Side-chain replacements in a nanobody against a GCN5-related N-acetyltransferase

The starting design was a nanobody (VHH) modelled against a GCN5-related N-acetyltransferase from Bacillota. All structures and binding effects described here came from computation, not measurement.

Target: MGTKNLSKIEIALEHSLFIVSLWDHDKLIGFGRIIGDEGITYVVSDIMVDPDYQRNGLGKVIMREIDSYLNKNTDEYAYVLLIANKPADRLYSQFGFDYVTPNSCGMKRKQNKV

Starting binder: EVQLLESGGGEVQPGGSLRLSCAASGFTSDFPLESWYRQAPGKQREWVSTIDLDGNINYAESVKGRFTISRDNAKNTLYLQMSSLRAEDTAVYYCAKATRRKGARIIEINMYWGQGTLVTVKP

In silico complex, binder last:
Amino acid sequence: MGTKNLSKIEIALEHSLFIVSLWDHDKLIGFGRIIGDEGITYVVSDIMVDPDYQRNGLGKVIMREIDSYLNKNTDEYAYVLLIANKPADRLYSQFGFDYVTPNSCGMKRKQNKV
Amino acid sequence: EVQLLESGGGEVQPGGSLRLSCAASGFTSDFPLESWYRQAPGKQREWVSTIDLDGNINYAESVKGRFTISRDNAKNTLYLQMSSLRAEDTAVYYCAKATRRKGARIIEINMYWGQGTLVTVKP
């Protein structure tokens, strides 16, 4: 049921530092957000474009807004990161994101089923 | 309110050419994305071509080499030069532009669409 997902989405939006939404009339066709503590650590998350609108540059539009926020609100010591699903890493590289391998790696906690 | 008006459609024979125009009015910011789409009868609307803010241009594979997108920022007009037209190019062609609404924490970007201009390539 989507009701639990809706309440968690509302919490996530409330706690996000920055949100970008793309709309075609009343249809949400693109999204992205930044979460973090406004000081040290920022995570770029949930970058997505509706499949019917992909490969036409909308992902870059979202990332420009993300990049603008980061340039305005972070200093050189901020730790800004994301997890890239390929091939989206090519998009993020255009905005100054680099791989952490081989010196570091990403790790994801395996969540229990409810 | 952003208003987009397409023009330049009409009937042509196979192999012919047409130039579509899209005039924009009612806006106060640049367009992060400007695009052409088309919709043939009974089919889903499909993407044709895009110019982004950096001036990067992309085309759908089906039109690459035959269509050229361009814009005239002084006239707020987007163009689609169509050449070597085929029957499968018959469709209503739509101009679409994304525009940014200002906001501090929440940015909304809206796609605006024109009413369309019909291109008919006779069999």

Residues were numbered sequentially along each chain, not by an antibody scheme. The binder's CDR3 loop lay alongside a target strand, with binder R105, I107, I109 and M111 making backbone hydrogen bonds to target I19, S21 and W23. CDR1 rested on the target helix around V61, while CDR2 residues D52 and D54 met its positive charges, K60 and R64. Binder R100 paired with target E65, and the framework touched target N56 and D24.

1. The first design carried L33→I/N56→Y/A104→V. Binder L33 had packed against target G57, L58 and V61, while binder N56 and A104 had only grazed target K60 and F18, respectively. Computed binding stayed about level, and the starting design was kept. I33 held the same patch, suggesting that a similar hydrophobic side chain could serve there, and the other replacements remained peripheral. Binder R45 gained a hydrogen bond to target Y53 as binder T50 lost its bond to target N56.

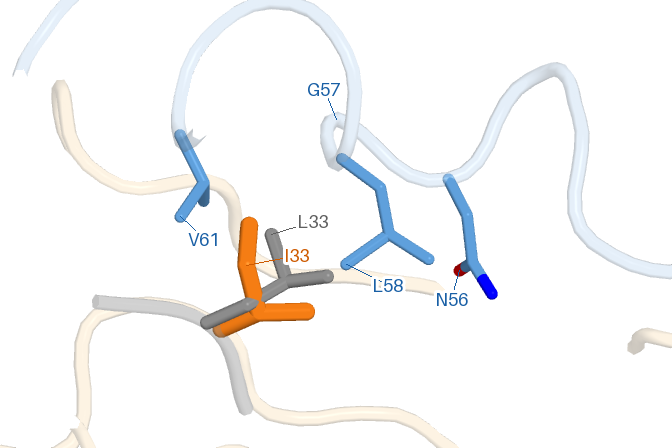
L33→I beside target G57, L58 and V61, with the old side chain gray, the new one orange and the target residues blue. The close-ups each come from a single predicted structure, whose polar contacts are dashed; the text follows the consensus of the predictions, so the two can differ.

2. Next came L33→I/R105→E/E108→D. Binder R105 had hydrogen-bonded to the backbone of target L13 and S16 and leaned on L17; binder L33 had sat on the helix, and E108 had brushed target S21 and W23. This design was predicted to bind far worse. It could not be placed reliably, so its contacts were unknown. Since I33 had been tolerated and position 108 made little contact, the likeliest cause was losing an arginine whose side chain, unlike glutamate's, could donate hydrogen bonds.

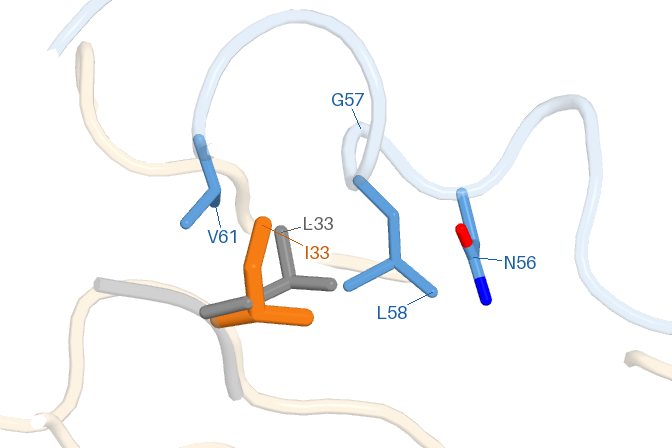
L33→I with target N56, G57, L58 and V61.

3. I107→V/E108→T/I109→A shortened consecutive CDR3 side chains. Binder I107 had lain against target F18 and E65, and I109 against target L22 and V61, with E108 scarcely engaged. The modelled interaction was essentially unchanged, and the replacements were not kept. V107 preserved its contacts, T108 stayed marginal, and A109 still reached target L22 but not V61. The backbone pairing survived, which probably cushioned the change.

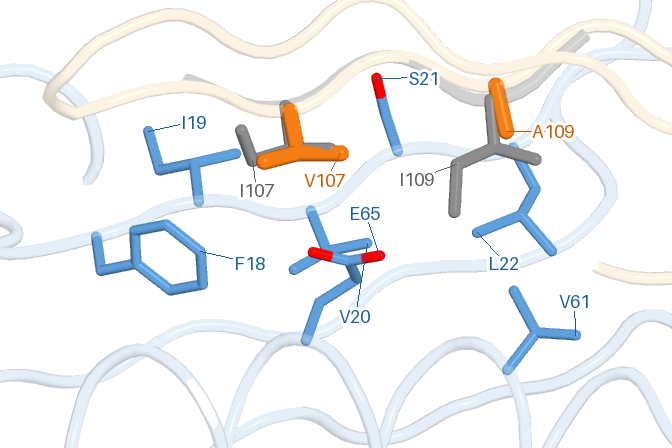
I107→V/I109→A against target F18 through L22, V61 and E65.

4. In R105→Y/E108→T/I109→A, the binder arginine that had reached target L13, S16 and L17 was replaced, along with marginal E108 and the isoleucine on target L22 and V61. Computed binding went down sharply from that of the start. No dependable bound arrangement emerged. Because T108 and A109 had been tolerated in design 3, suspicion again fell on position 105, where tyrosine presumably could not reproduce arginine's hydrogen bonds.

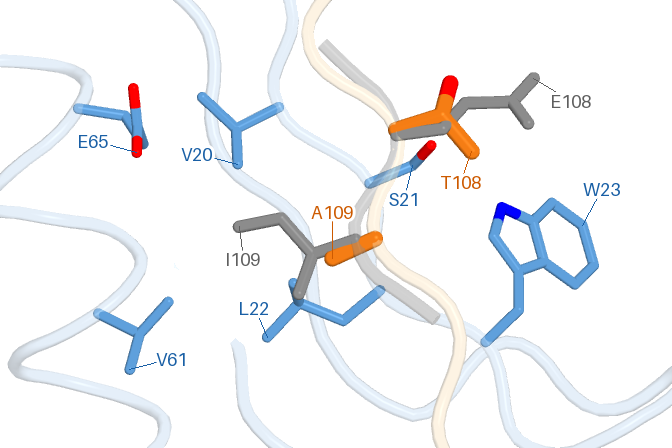
E108→T/I109→A near target V20 through W23, V61 and E65.

5. L33→P/D52→L/I109→V changed the leucine on target G57, L58 and V61, the aspartate paired with target K60, and the isoleucine on target L22 and V61. The modelled interaction got weaker. P33 retained only target V61, L52 made no salt bridge, and V109 lost V61. Binder F31 and I107 picked up packing on target V61 and V20, apparently too little to compensate, though no single replacement could be blamed.

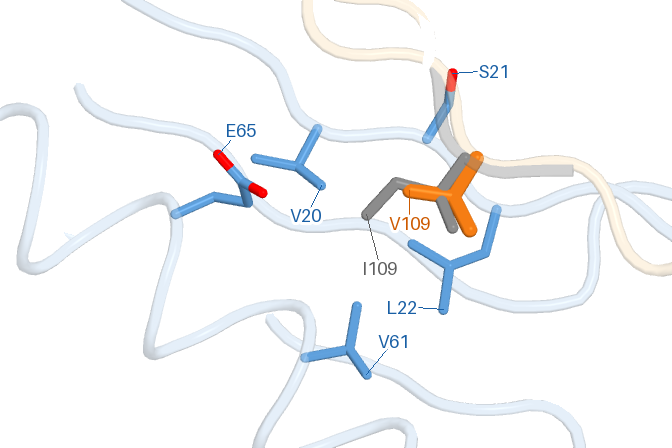
I109→V among target V20, S21, L22, V61 and E65.

6. The lone replacement L53→E put a negative charge where a CDR2 leucine had rested against target R64. Computed binding went up, making this the best design so far, and E53 was carried forward. The contacts did not readily explain the gain: E53 sat near target E65, a like charge, although binder D52 now packed against target R64. An acid may simply have suited this charged surface better than leucine did.

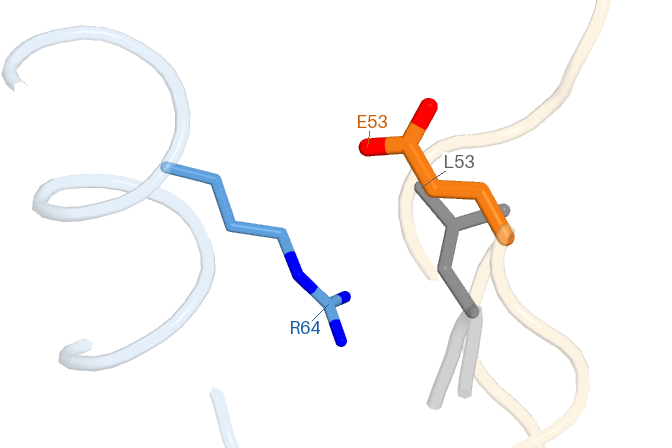
L53→E next to target R64.

7. On the new background, L33→S placed a small polar residue where binder leucine had covered target L58 and V61. The design was predicted to bind worse. S33 only skimmed V61, and a new salt bridge from binder E53 to target R64 did not offset the change. As a lone replacement, this gave good grounds to infer that position 33 needed hydrophobic bulk.

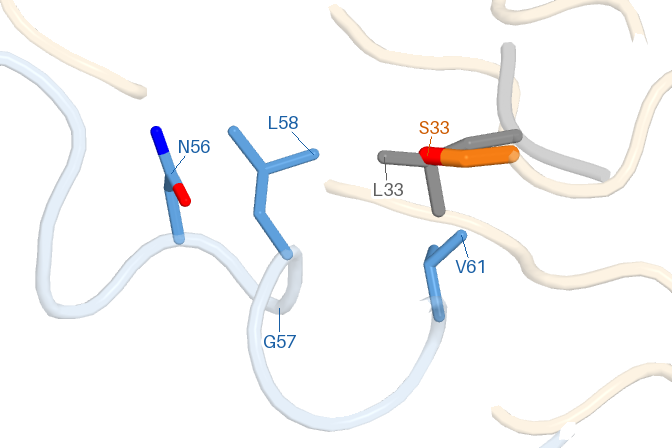
L33→S facing target N56, G57, L58 and V61.

8. L33→I/N56→Y/I109→W followed. In the best design so far, binder L33 had contacted target L58 and V61, binder N56 had grazed target K60 and R64, and I109 had rested on target L22. Computed binding went down. W109 added packing on target V61 and E65 and a hydrogen bond to E65, but I33 lost target L58, Y56 made no lasting contact, and binder D52 lost its packing on target R64. The large ring may have gained its contacts at its neighbors' expense.

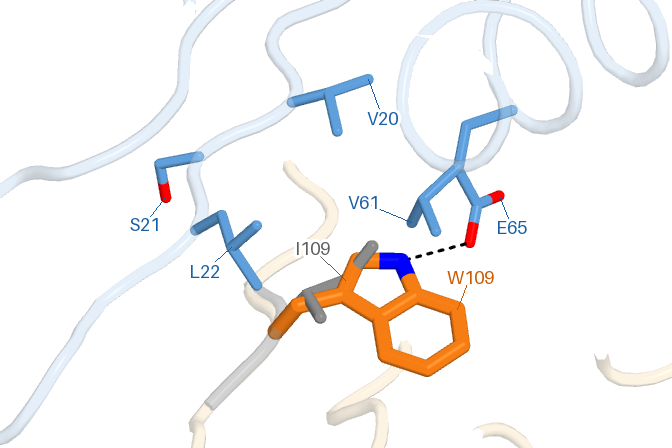
I109→W with target V20, S21, L22, V61 and E65.

9. R100→Y/R105→K/E108→K altered charged CDR3 residues. Binder R100 had formed a salt bridge with target E65, R105 had held target L13, S16 and L17, and E108 had lain against target W23. The modelled interaction got much weaker. Y100 traded the salt bridge for a hydrogen bond, K108 stayed on W23, and K105 kept only its backbone bond to target I19. Positive charge alone seemed insufficient at position 105, although the other replacements could have shared in the loss.

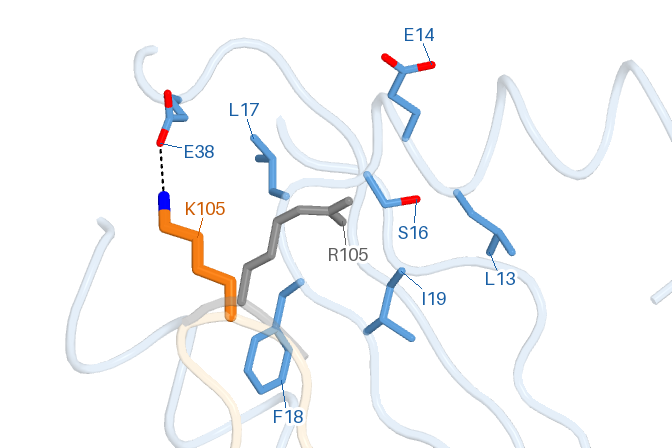
R105→K near target L13, S16, L17 and I19.

10. With D54→Y/R100→K/I107→G, the changes fell on the salt-bridge partners of target R64 and E65 and on the isoleucine touching target F18, V20 and E65. This design was predicted to bind far worse. K100 kept its salt bridge, but Y54 merely rested against R64. G107 retained only backbone bonds, and binder I106 came off target I19. Glycine offered no side chain for packing and may have loosened the strand, while losing the charge at position 54 probably cost something too.

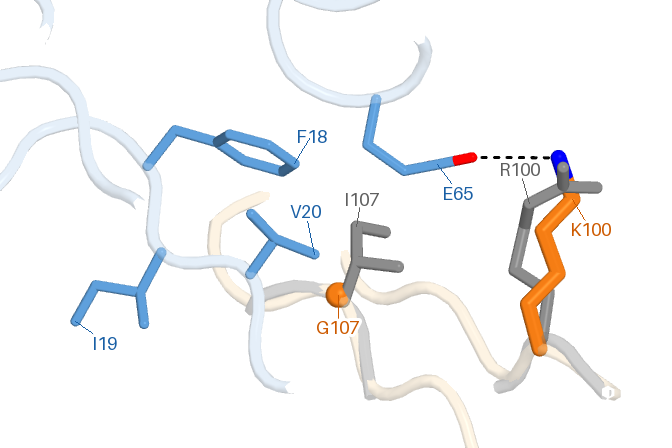
R100→K/I107→G beside target F18, I19, V20 and E65.

11. I107→V/E108→T/I109→A returned, now with E53 present. The old side chains had touched target F18, V20 and E65 from position 107, W23 from 108, and L22 from 109. Computed binding hardly moved, and the best design so far stood. V107 lost V20, T108 eased away from W23, and A109 kept L22. New salt bridges from binder E53 to target R64 and binder K102 to target E65 may have balanced the reduced packing.

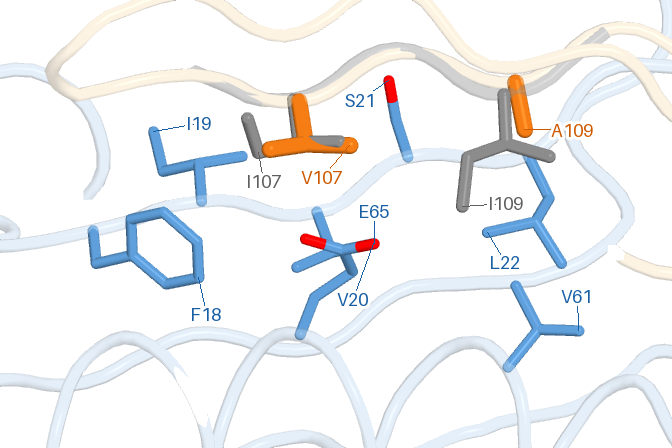
I107→V/I109→A along target F18 through L22, with V61 and E65.

12. I109→A was then made alone, trimming the binder side chain that had sat on target L22. The result was a weaker modelled interaction. A109 kept both that contact and the backbone bonds, so its own contacts did not explain the drop. Elsewhere, binder D52 and R100 lost packing on target R64 and E65. Alanine apparently carried a cost that the accompanying replacements had masked in design 11.

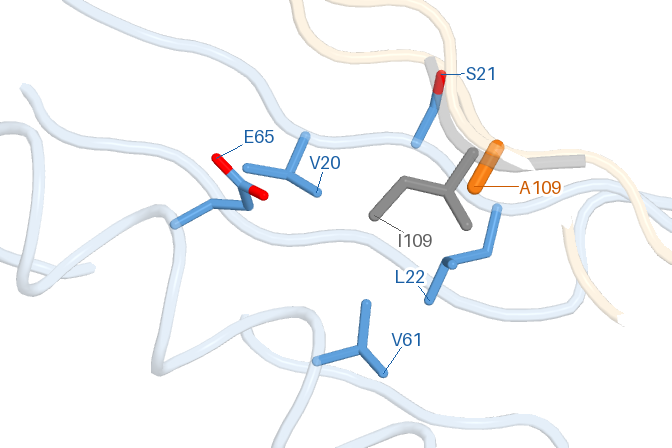
I109→A opposite target V20, S21, L22, V61 and E65.

13. P32→L/I107→V/I109→A combined CDR1 and CDR3 replacements. Binder P32 had lightly touched target V61 and R64, I107 had met target F18, V20 and E65, and I109 had met target L22. Computed binding fell. L32 settled onto V61, but V107 lost V20 and A109 lost L22. Thinner packing along the target strand plausibly outweighed the added helix contact.

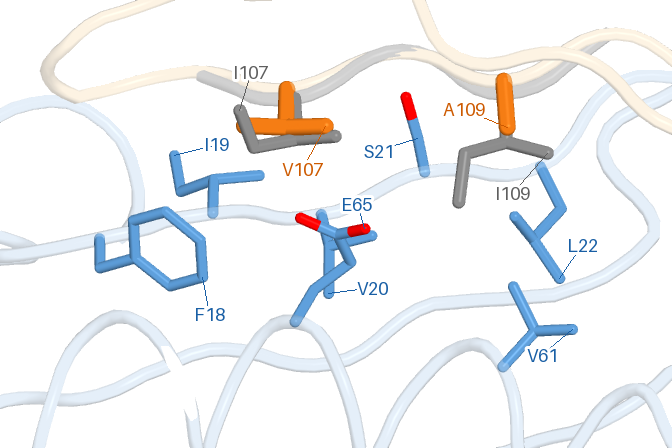
I107→V/I109→A with target F18, V20, L22, V61 and E65.

14. In S29→P/I107→V/M111→F, binder S29 had lacked any steady contact, I107 had covered target F18, V20 and E65, and M111 had contributed a backbone bond to target W23. The design was predicted to bind about as well as the best design so far, and was not adopted. F111 reached target I29 and L58, while P29 stayed clear. That added hydrophobic contact may have been cancelled as V107 lost target V20 and binder I106 lost target I19.

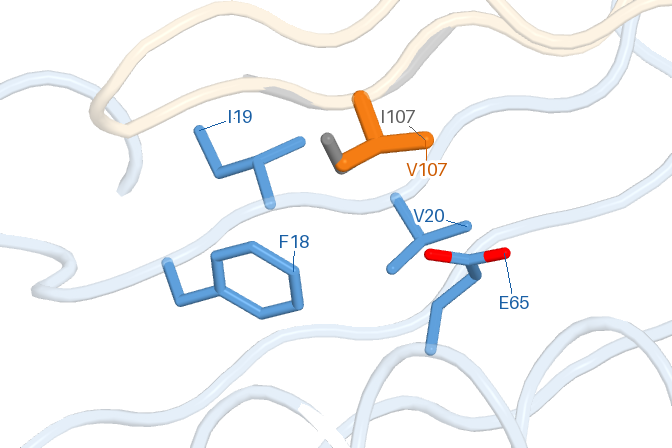
I107→V beside target F18, I19, V20 and E65.

15. P32→L/D52→E/M111→L replaced the proline grazing target V61 and R64, the aspartate then paired with target R64, and the methionine backbone-bonded to target W23. The modelled interaction got stronger, and all three replacements joined E53 in the best design so far. L32 packed against target V61, E52 formed salt bridges with target K60 and R64, and L111 reached target I29 and Y53. A longer acid and fuller hydrophobic packing were both plausible contributors, but their effects could not be separated.

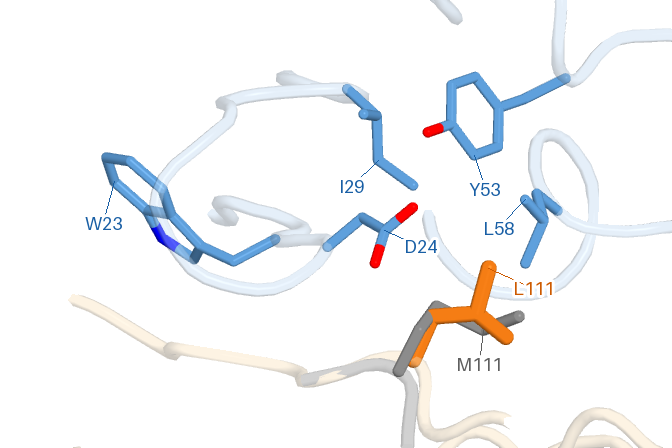
M111→L among target W23, D24, I29, Y53 and L58.

16. G55→E/A104→G/I107→V was built on that design. Binder G55 had made no stable contact, A104 had brushed target F18, and I107 had rested on target F18 and V20. Computed binding went up, and the replacements were kept. V107 held those contacts and its backbone bonds while adding target E65; E55 stayed off the target, and G104 remained marginal. These small changes did not clearly explain the gain, especially since earlier designs with V107 had shown none.

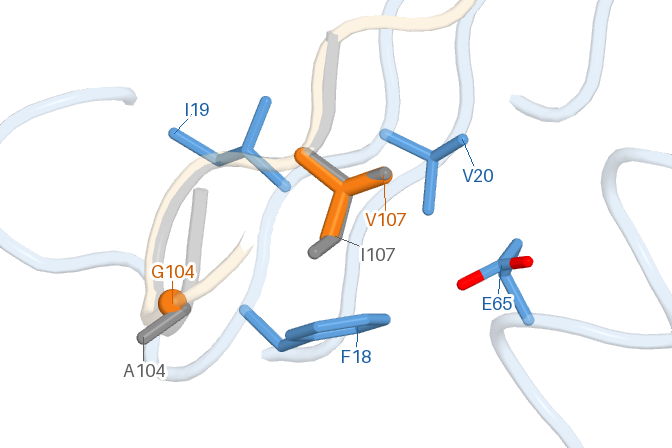
A104→G/I107→V near target F18, I19, V20 and E65.

The best design overall was design 16, carrying P32→L/D52→E/L53→E/G55→E/A104→G/I107→V/M111→L. It was predicted to bind far better than the start, and its interface was modelled with confidence.

Final binder: EVQLLESGGGEVQPGGSLRLSCAASGFTSDFLLESWYRQAPGKQREWVSTIEEDENINYAESVKGRFTISRDNAKNTLYLQMSSLRAEDTAVYYCAKATRRKGGRIVEINLYWGQGTLVTVKP

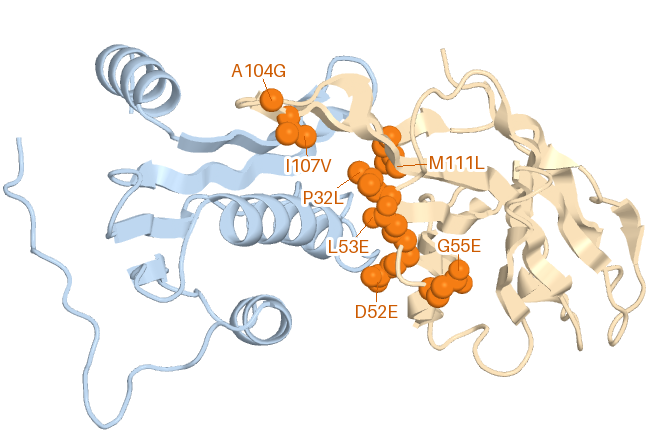
The whole final complex, with the target pale blue, the binder pale orange and the side chains that differ from the start as orange spheres.

Against this target, the predictions favored a CDR3 paired backbone to backbone with target I19, S21 and W23. Along that binder strand they favored arginine at 105, valine or isoleucine at 107, isoleucine at 109 and, as part of a combination, leucine at 111. Over target L58 and V61, they favored a bulky aliphatic residue at binder position 33, joined in the best design by L32. The helix's charges were best met by acids at binder positions 52 to 54, near target K60 and R64, and by binder R100 opposite target E65. Framework residues Y37, W47 and W113 held target N56 and D24 but were never varied.

The clearest replacements to avoid were serine at binder position 33 and alanine at 109, each of which lowered computed binding alone. Every design lacking R105 was predicted to bind far worse, though that residue was never replaced by itself. On similarly combined evidence, the predictions also disfavored proline at 33, glycine at 107, tryptophan at 109 and loss of the acid at 52 or 54.